Scientist: The target is UPF0235 protein PsAD26_00092, from Pseudovibrio: MAEQERPWKLQADGILITVRLTPRSSKDQVEKIGEQSDSRPLVLARVRAVPEKGAANKAVANLFAKVLSVPKSSAEVIAGSTARIKTLRVYGEPQELQKRLEDHLS

The starting nanobody, numbered sequentially along its chain, is: EVQLVESGGGLVQPGGSLTLSCAASGFTFDDYLMAWYRQAPGKKRELVAGIIGKYYLTYMDSVKGRFTISRDNAKNSVYLQMNSLRAEDTAVYYCAALPHFFGWSPSDMNYWGQGTLVTVSS

Computed backbone of the complex, before any changes:
């Protein structure tokens, strides 16, 4: 089987993560790797925040900052602001961020 | 229907400059990531530059400092400013679009323009 594609890509200054977000949930949680209908992988996450403008985006960014042990200001939704599938940017040392994310998802 | 139409290609001398434009229609432009790819004869199509959202930019190493990607969401357009052009920049340049980031491989892109030729020759 070919090397498995990950729902994140390392950058020089951090990591980009593709996330499917469930808002208005009973908890804030980075859950697991799931798949889109075309078998493309994404990270499943849920937040308590309502899906009103900005609230769910801020909540998921803060959640990943916590999981990846970086300041809140280091994480942000950079695309998909009105969609369930979002692109999240996290600043930091890319290899360390990947390891923390992998350890959490394992 | 999604359409991507490139323009601005042409013949230029080494050291010269060109600006490529890509006009997009048929989708909510602000939500899409946009990219420029190029393909020289006999070579694989490769990422030149990509832009996610308003200000998240990436470039292939050989064009860093020479090329600049930008977008104008009001005009549904993405641009590639190419400075200090070299012979090895000769290629057909393609605009590409993707609604969700899964990577920068050509196979990750959902939509492609028809291409615009850039020739760098003395």
């Amino acid at each position: 089987m070919a090397e498995q594609e990950r729902p994140w890509k390392l950058q020089a200054d951090g990591i980009l993560i593709t996330v499917r977000l469930t808002p208005r949930s009973s908890k804030d949680q980075v859950e697991k790797i799931g798949e889109q209908s075309d078998s493309r992988p994404l990270v499943l996450a849920r937040v308590r925040a309502v899906p009103e403008k900005g609230a769910a985006n801020k909540a998921v960014a803060n959640l990943f900052a916590k999981v990846l042990s970086v300041p809140k200001s280091s994480a942000e939704v950079i695309a998909g602001s009105t969609a369930r599938i979002k692109t999240l940017r996290v600043y930091g040392e890319p290899q360390e961020l990947q390891k923390r994310l992998e350890d959490h998802l394992s | 229907e999604v359409q991507l139409v490139e323009s601005g290609g042409g013949l230029v001398q080494p050291g010269g400059s060109l600006t490529l434009s890509c006009a997009a229609s048929g989708f909510t432009f602000d939500d899409y990531l946009m990219a420029w790819y190029r393909q020289a004869p006999g070579k694989k199509r490769e990422l030149v530059a990509g832009i996610i959202g308003k200000y998240y930019l990436t470039y292939m190493d050989s064009v860093k400092g020479r090329f600049t990607i930008s977008r104008d969401n009001a005009k549904n357009s993405v641009y590639l400013q190419m400075n200090s052009l070299r012979a090895e920049d000769t290629a057909v340049y393609y605009c590409a679009a993707l609604p969700h980031f899964f990577g920068w491989s050509p196979s990750d892109m959902n939509y492609w323009g028809q291409g615009t030729l850039v020739t760098v020759s003395s």

Colleague: All structures and effects here come from comparing computed predictions, not from measurements.

Scientist: The first candidate is F101N. In the binder's CDR3, F101 rests against target K9, L16 and T87, with a backbone hydrogen bond to T18. How does its affinity compare with the starting baseline?

Colleague: It is predicted to fall far short, with no reliable binding arrangement. Small, polar asparagine probably cannot replace the ring's nonpolar packing.

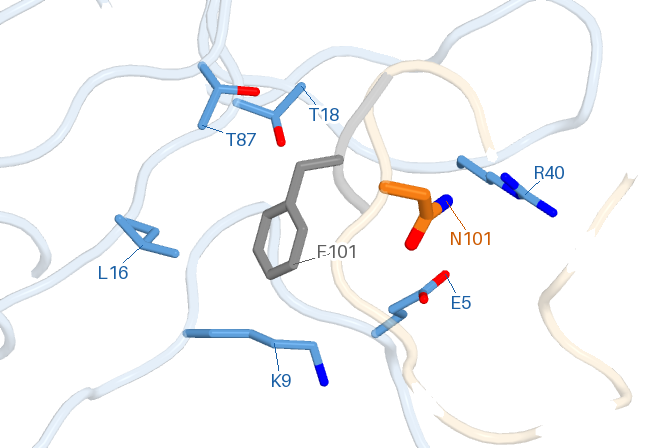
F101N near target K9, L16, T18 and T87, with the old side chain gray, the new one orange and target residues blue. Only one of the repeated predictions is pictured each time, with dashes for its possible hydrogen bonds; the discussion ignores those that don't recur across predictions.

Scientist: Binder Y56, in CDR2, lies against target L16, I78 and R89. How would you describe the impact of Y56R on binding?

Colleague: Strongly negative in the prediction, which leaves the binder's placement uncertain. Arginine removes an aromatic surface and may be repelled by target R89.

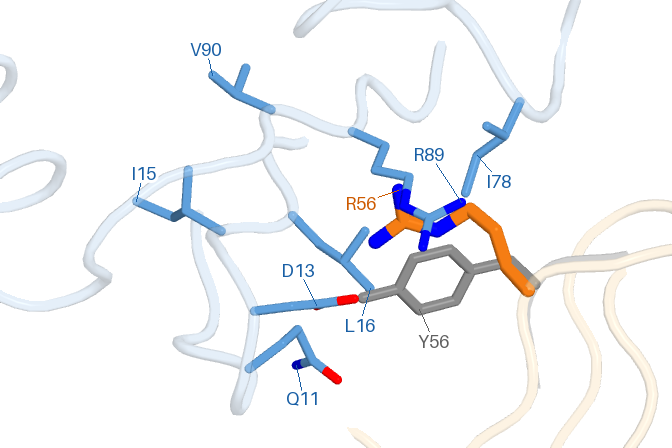
Y56R laid onto the earlier design's pose, near target L16, I78 and R89.

Scientist: Binder F102, in CDR3, contacts target T18 and R40. Does F102E weaken or strengthen the association?

Colleague: It is predicted to weaken it greatly, and no dependable complex emerges. Glutamate could in principle pair with target R40, but the ring's packing seems to matter more.

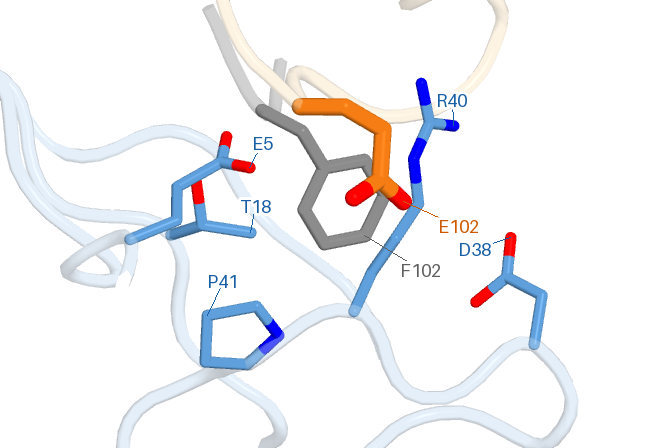
F102E laid onto the earlier design's pose, near target T18 and R40.

Scientist: F101I puts isoleucine in place of the ring beside target K9, L16 and T87. How does it compare with the baseline?

Colleague: Its predicted affinity is far lower, again without a credible docking position. Being hydrophobic appears insufficient here, and the flat shape or reach of phenylalanine may be needed.

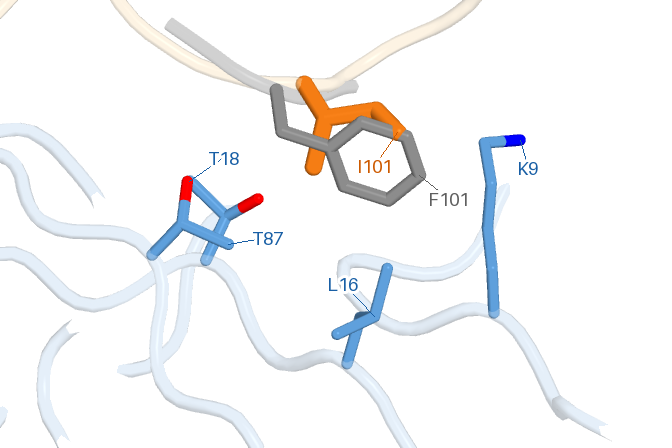
F101I near target K9, L16, T18 and T87.

Scientist: Binder H100, also in CDR3, leans on target I85. What is the impact of H100F?

Colleague: Most likely negligible, so the baseline stays. Phenylalanine keeps the modelled contact with target I85, suggesting either ring serves. Binder F102 loses its packing against target T18, and binder D108 its salt bridge to target R40, with no evident net cost.

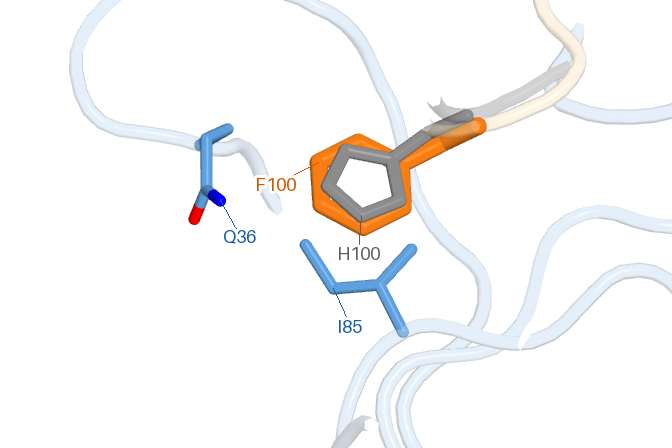
H100F near target Q36 and I85.

Scientist: F102Y adds a hydroxyl to the ring that meets target T18 and R40. Does that weaken or strengthen the association?

Colleague: It strengthens it in the prediction, and this becomes the baseline. Tyrosine keeps both contacts, adds packing against target P41, and hydrogen-bonds to Q36 and the P41 backbone. The hydroxyl probably helps by reaching polar partners without sacrificing the ring. Elsewhere, binder D31 engages target G80 and T82, while binder F101 loses contact with target T87.

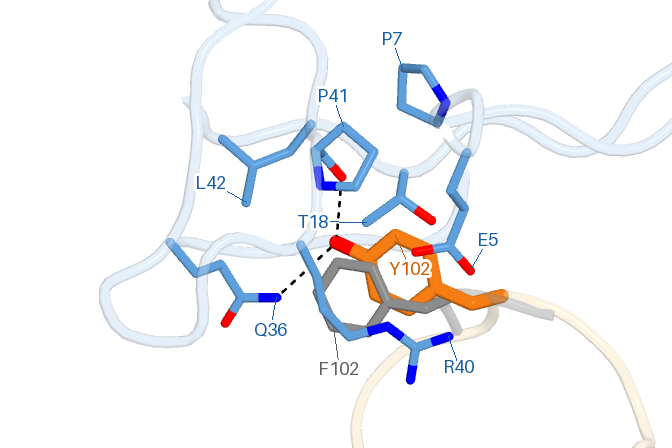
F102Y near target T18, Q36, R40 and P41.

Scientist: The next candidate combines D30E and L33I in CDR1. Binder D30 has no stable target contact, and L33 only grazes target A79 and T87. How does it compare?

Colleague: It is predicted to outperform the baseline, and both substitutions carry forward. I33 settles against target A79, while E30 just brushes target S81 and T82. Binder D31 gains hydrogen bonds to the backbones of target G80 and T82, plus packing against T82. Isoleucine may seat the loop better, but neither substitution can take sole credit.

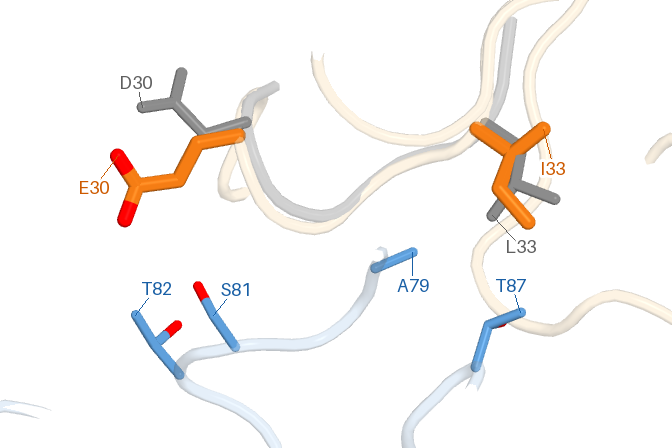
D30E and L33I near target A79, S81, T82 and T87.

Scientist: In this baseline, binder Y102 lies against target T18, R40 and P41, with hydrogen bonds from its backbone to K9 and to the backbone of P41. How would you describe the impact of reverting it with Y102F?

Colleague: Strongly negative, by prediction. Only the packing against target T18 and R40 remains at that position, and binder D31 loses contacts with target G80 and S81. The hydroxyl may help position the binder beyond its own loop.

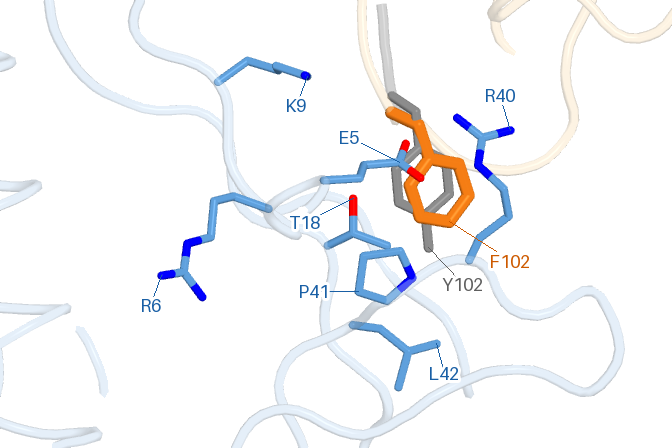
Y102F near target K9, T18, R40 and P41.

Scientist: Binder F101 now contacts target K9 and L16 and retains its backbone hydrogen bond to T18. Does F101P weaken or strengthen the association?

Colleague: It sharply weakens the computed association, leaving no trustworthy arrangement. Proline lacks both the aromatic ring and a backbone amide hydrogen, and it may also distort the loop.

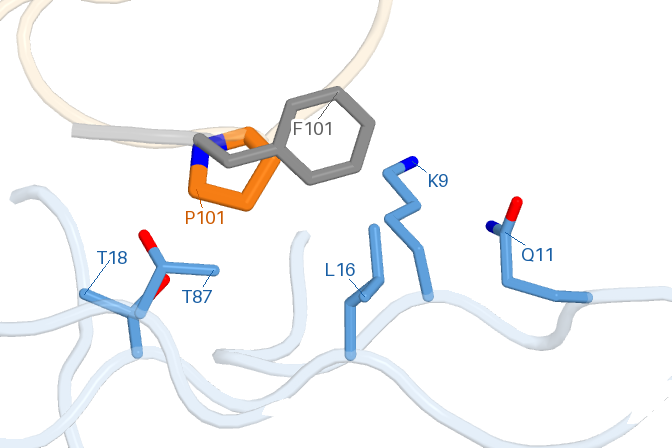
F101P near target K9, L16 and T18.

Scientist: Binder Y55, in CDR2, contacted target E76 at the start but has no consistent partner in the baseline. How does Y55D compare in affinity?

Colleague: It comes out ahead in the prediction and becomes the baseline. Aspartate has no consistent partner either, so the contacts do not explain the gain.

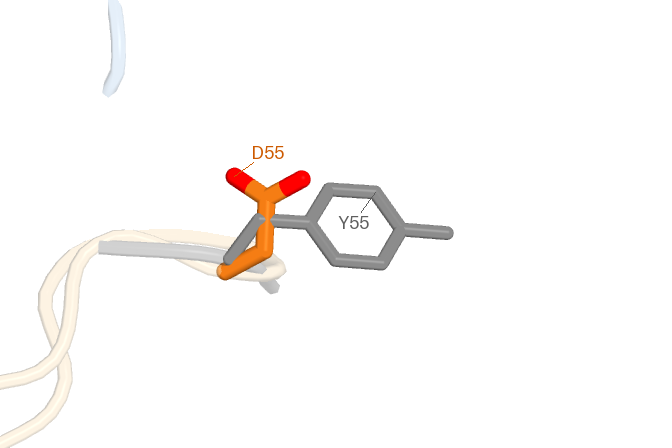
Y55D, with no target residue close enough to be drawn.

Scientist: Binder I33 sits against target A79, and binder F101 against target K9 and L16. What is the impact of I33M together with F101T?

Colleague: Very negative, most likely, and the modelled binder finds no convincing placement. Losing the F101 ring would fit the earlier candidates, though methionine's contribution cannot be separated.

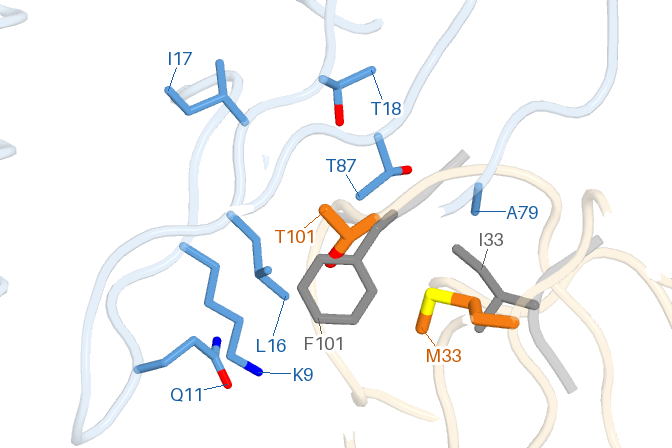
I33M and F101T near target K9, L16, T18 and A79.

Scientist: Next come D31L and H100W. Binder D31 nestles against target G80 and T82 and hydrogen-bonds along G80, S81 and T82, while binder H100 meets target I85. Does the pair weaken or strengthen the association?

Colleague: It is expected to weaken it greatly. W100 still meets target I85, but L31 only skims target G80 and T82, and binder I33 loses its packing against target A79. Leucine's inability to form side-chain hydrogen bonds is a plausible cause, although tryptophan's bulk may contribute.

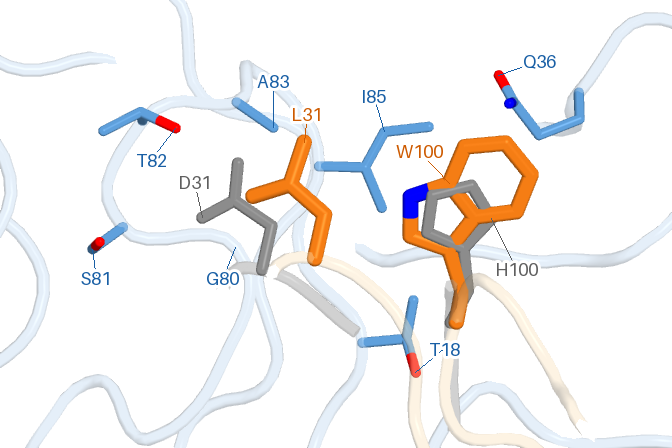
D31L and H100W near target G80, S81, T82 and I85.

Scientist: Binder T28, in CDR1, makes only glancing contact with target T82. How does T28Q compare with the baseline?

Colleague: It matches it closely in predicted affinity and is not kept. Glutamine makes the same faint contact, suggesting that this position is peripheral.

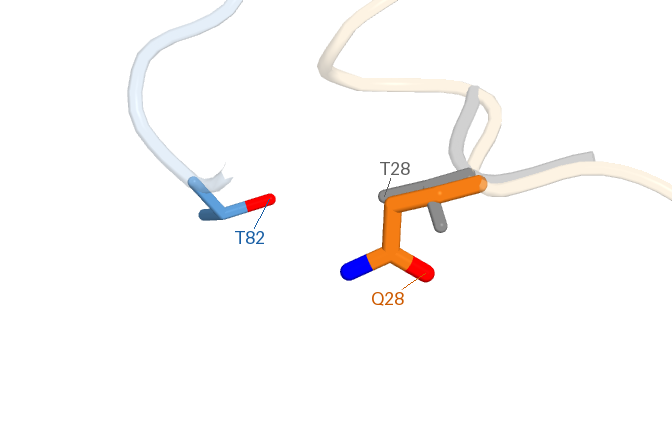
T28Q near target T82.

Scientist: Binder I52, in CDR2, presses against target I78. How would you describe the impact of I52H?

Colleague: Heavily negative in the prediction, with the binding geometry unresolved. A flat, polar histidine probably fits poorly where two aliphatic side chains met.

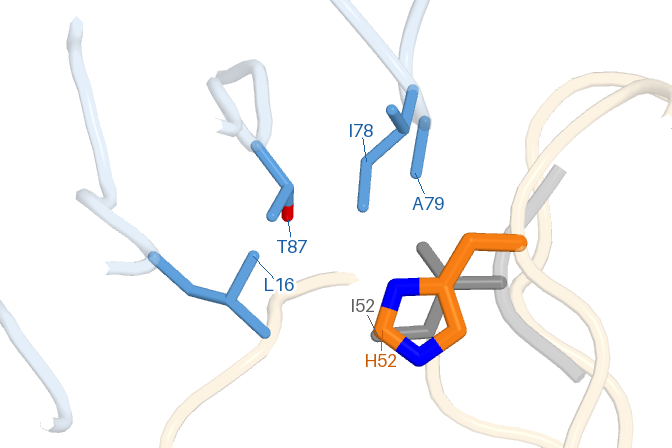
I52H near target L16, I78 and A79.

Scientist: I33L with Y102F restores two starting residues. Binder I33 contacts target A79, and binder Y102 engages target T18, Q36, R40 and P41. Is the association weaker or stronger?

Colleague: Much weaker, as modelled. L33 hardly reaches target A79, and F102 keeps only target T18 and R40. Binder F101 regains target T87, but binder D31 loses contacts with target G80 and S81. Y102F alone had a similar effect, so the missing hydroxyl could suffice, and leucine's share is unclear.

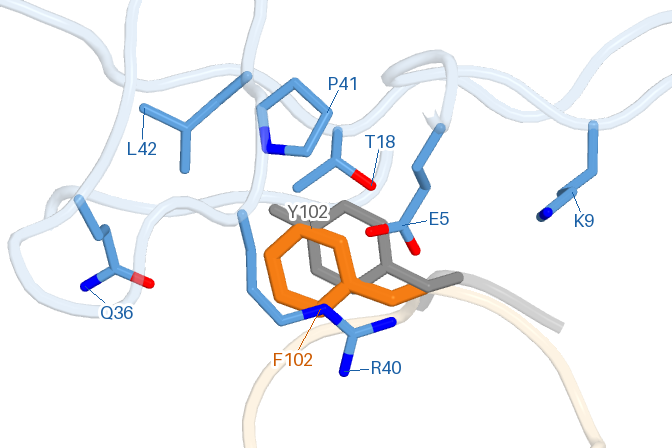
Y102F near target T18, Q36, R40 and P41.

Scientist: Another candidate pairs D31P with G103D. Binder D31 hydrogen-bonds to the target's G80 to T82 loop, and binder G103, in CDR3, lightly touches target K9. How does it compare?

Colleague: Its predicted affinity falls far below the baseline. D103 gains packing and a salt bridge with target K9, but P31 merely grazes target A79 and G80, and binder I33 slips from target A79. The new charge pair apparently cannot offset the lost hydrogen bonds, though replacing glycine could carry its own cost.

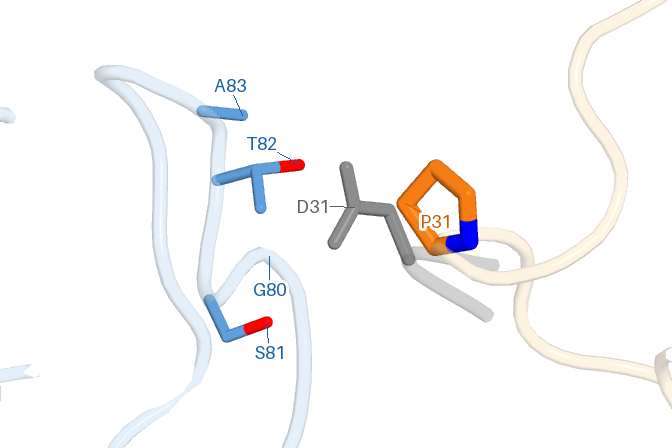
D31P near target G80, S81, T82 and A83.

Scientist: F101H and Y102P change neighboring rings, the first beside target K9 and L16, the second beside target T18, R40 and P41. What is their impact on binding?

Colleague: The predicted impact is severely negative, with no well-defined complex. Histidine is more polar than phenylalanine, and proline removes tyrosine's ring and hydroxyl, so either or both could be responsible.

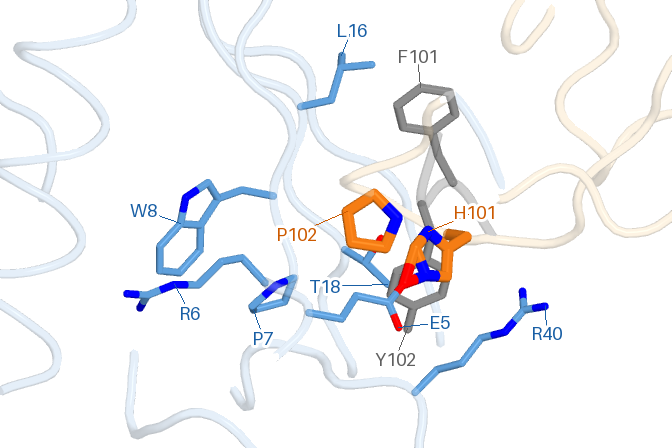
F101H and Y102P near target L16, T18 and R40.

Scientist: F101D puts a negative charge where the binder's ring meets target K9 and L16. Does it weaken or strengthen the association?

Colleague: It is predicted to weaken it greatly, and the binder cannot be placed with confidence. Any attraction to target K9 probably fails to repay the loss of nonpolar packing.

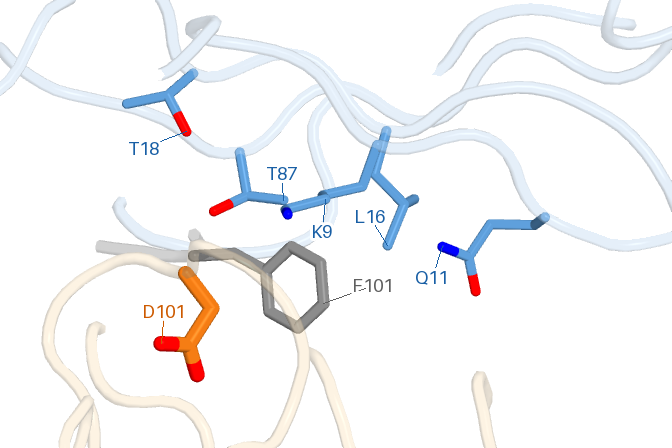
F101D laid onto the earlier design's pose, near target K9, L16 and T18.

Scientist: Which candidate ranks highest overall?

Colleague: The one carrying D30E, L33I, Y55D and F102Y. It is predicted to bind far better than the start, with a confidently modelled interface. Its sequence is: EVQLVESGGGLVQPGGSLTLSCAASGFTFEDYIMAWYRQAPGKKRELVAGIIGKDYLTYMDSVKGRFTISRDNAKNSVYLQMNSLRAEDTAVYYCAALPHFYGWSPSDMNYWGQGTLVTVSS

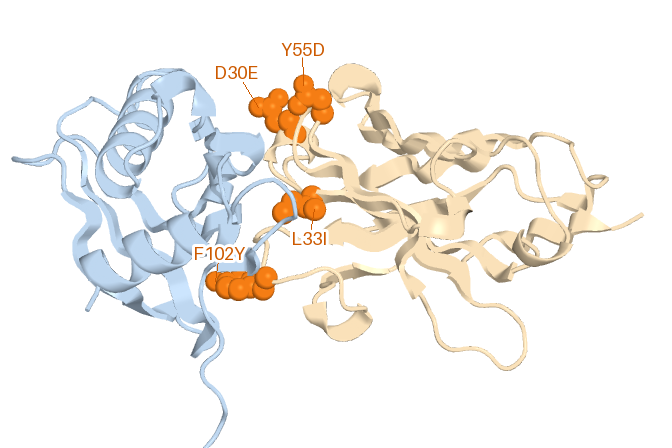
The whole final complex, with the target pale blue, the binder pale orange and side chains that differ from the start as orange spheres.

Scientist: What does this target want from a binder?

Colleague: In CDR3, the predictions favor adjacent aromatic residues: F101 against target K9 and L16, and Y102 against target T18, R40 and P41, with its hydroxyl available for hydrogen bonding. Binder position 100 accepts histidine or phenylalanine beside target I85.

In CDR2, they favor hydrophobic I52 and aromatic Y56 around target I78, whose backbone also pairs with that of binder G53. Aspartate is preferred to tyrosine at binder position 55, for no clear structural reason. In CDR1, they favor D31 hydrogen-bonding to the target's G80 to T82 loop and I33 against target A79, although the evidence for both comes from paired substitutions.

They argue against replacing binder F101, removing the Y102 hydroxyl, or putting histidine at 52. They also disfavor trading the rings at 56, 101 or 102 for charged side chains, even where an opposite charge on the target lies nearby.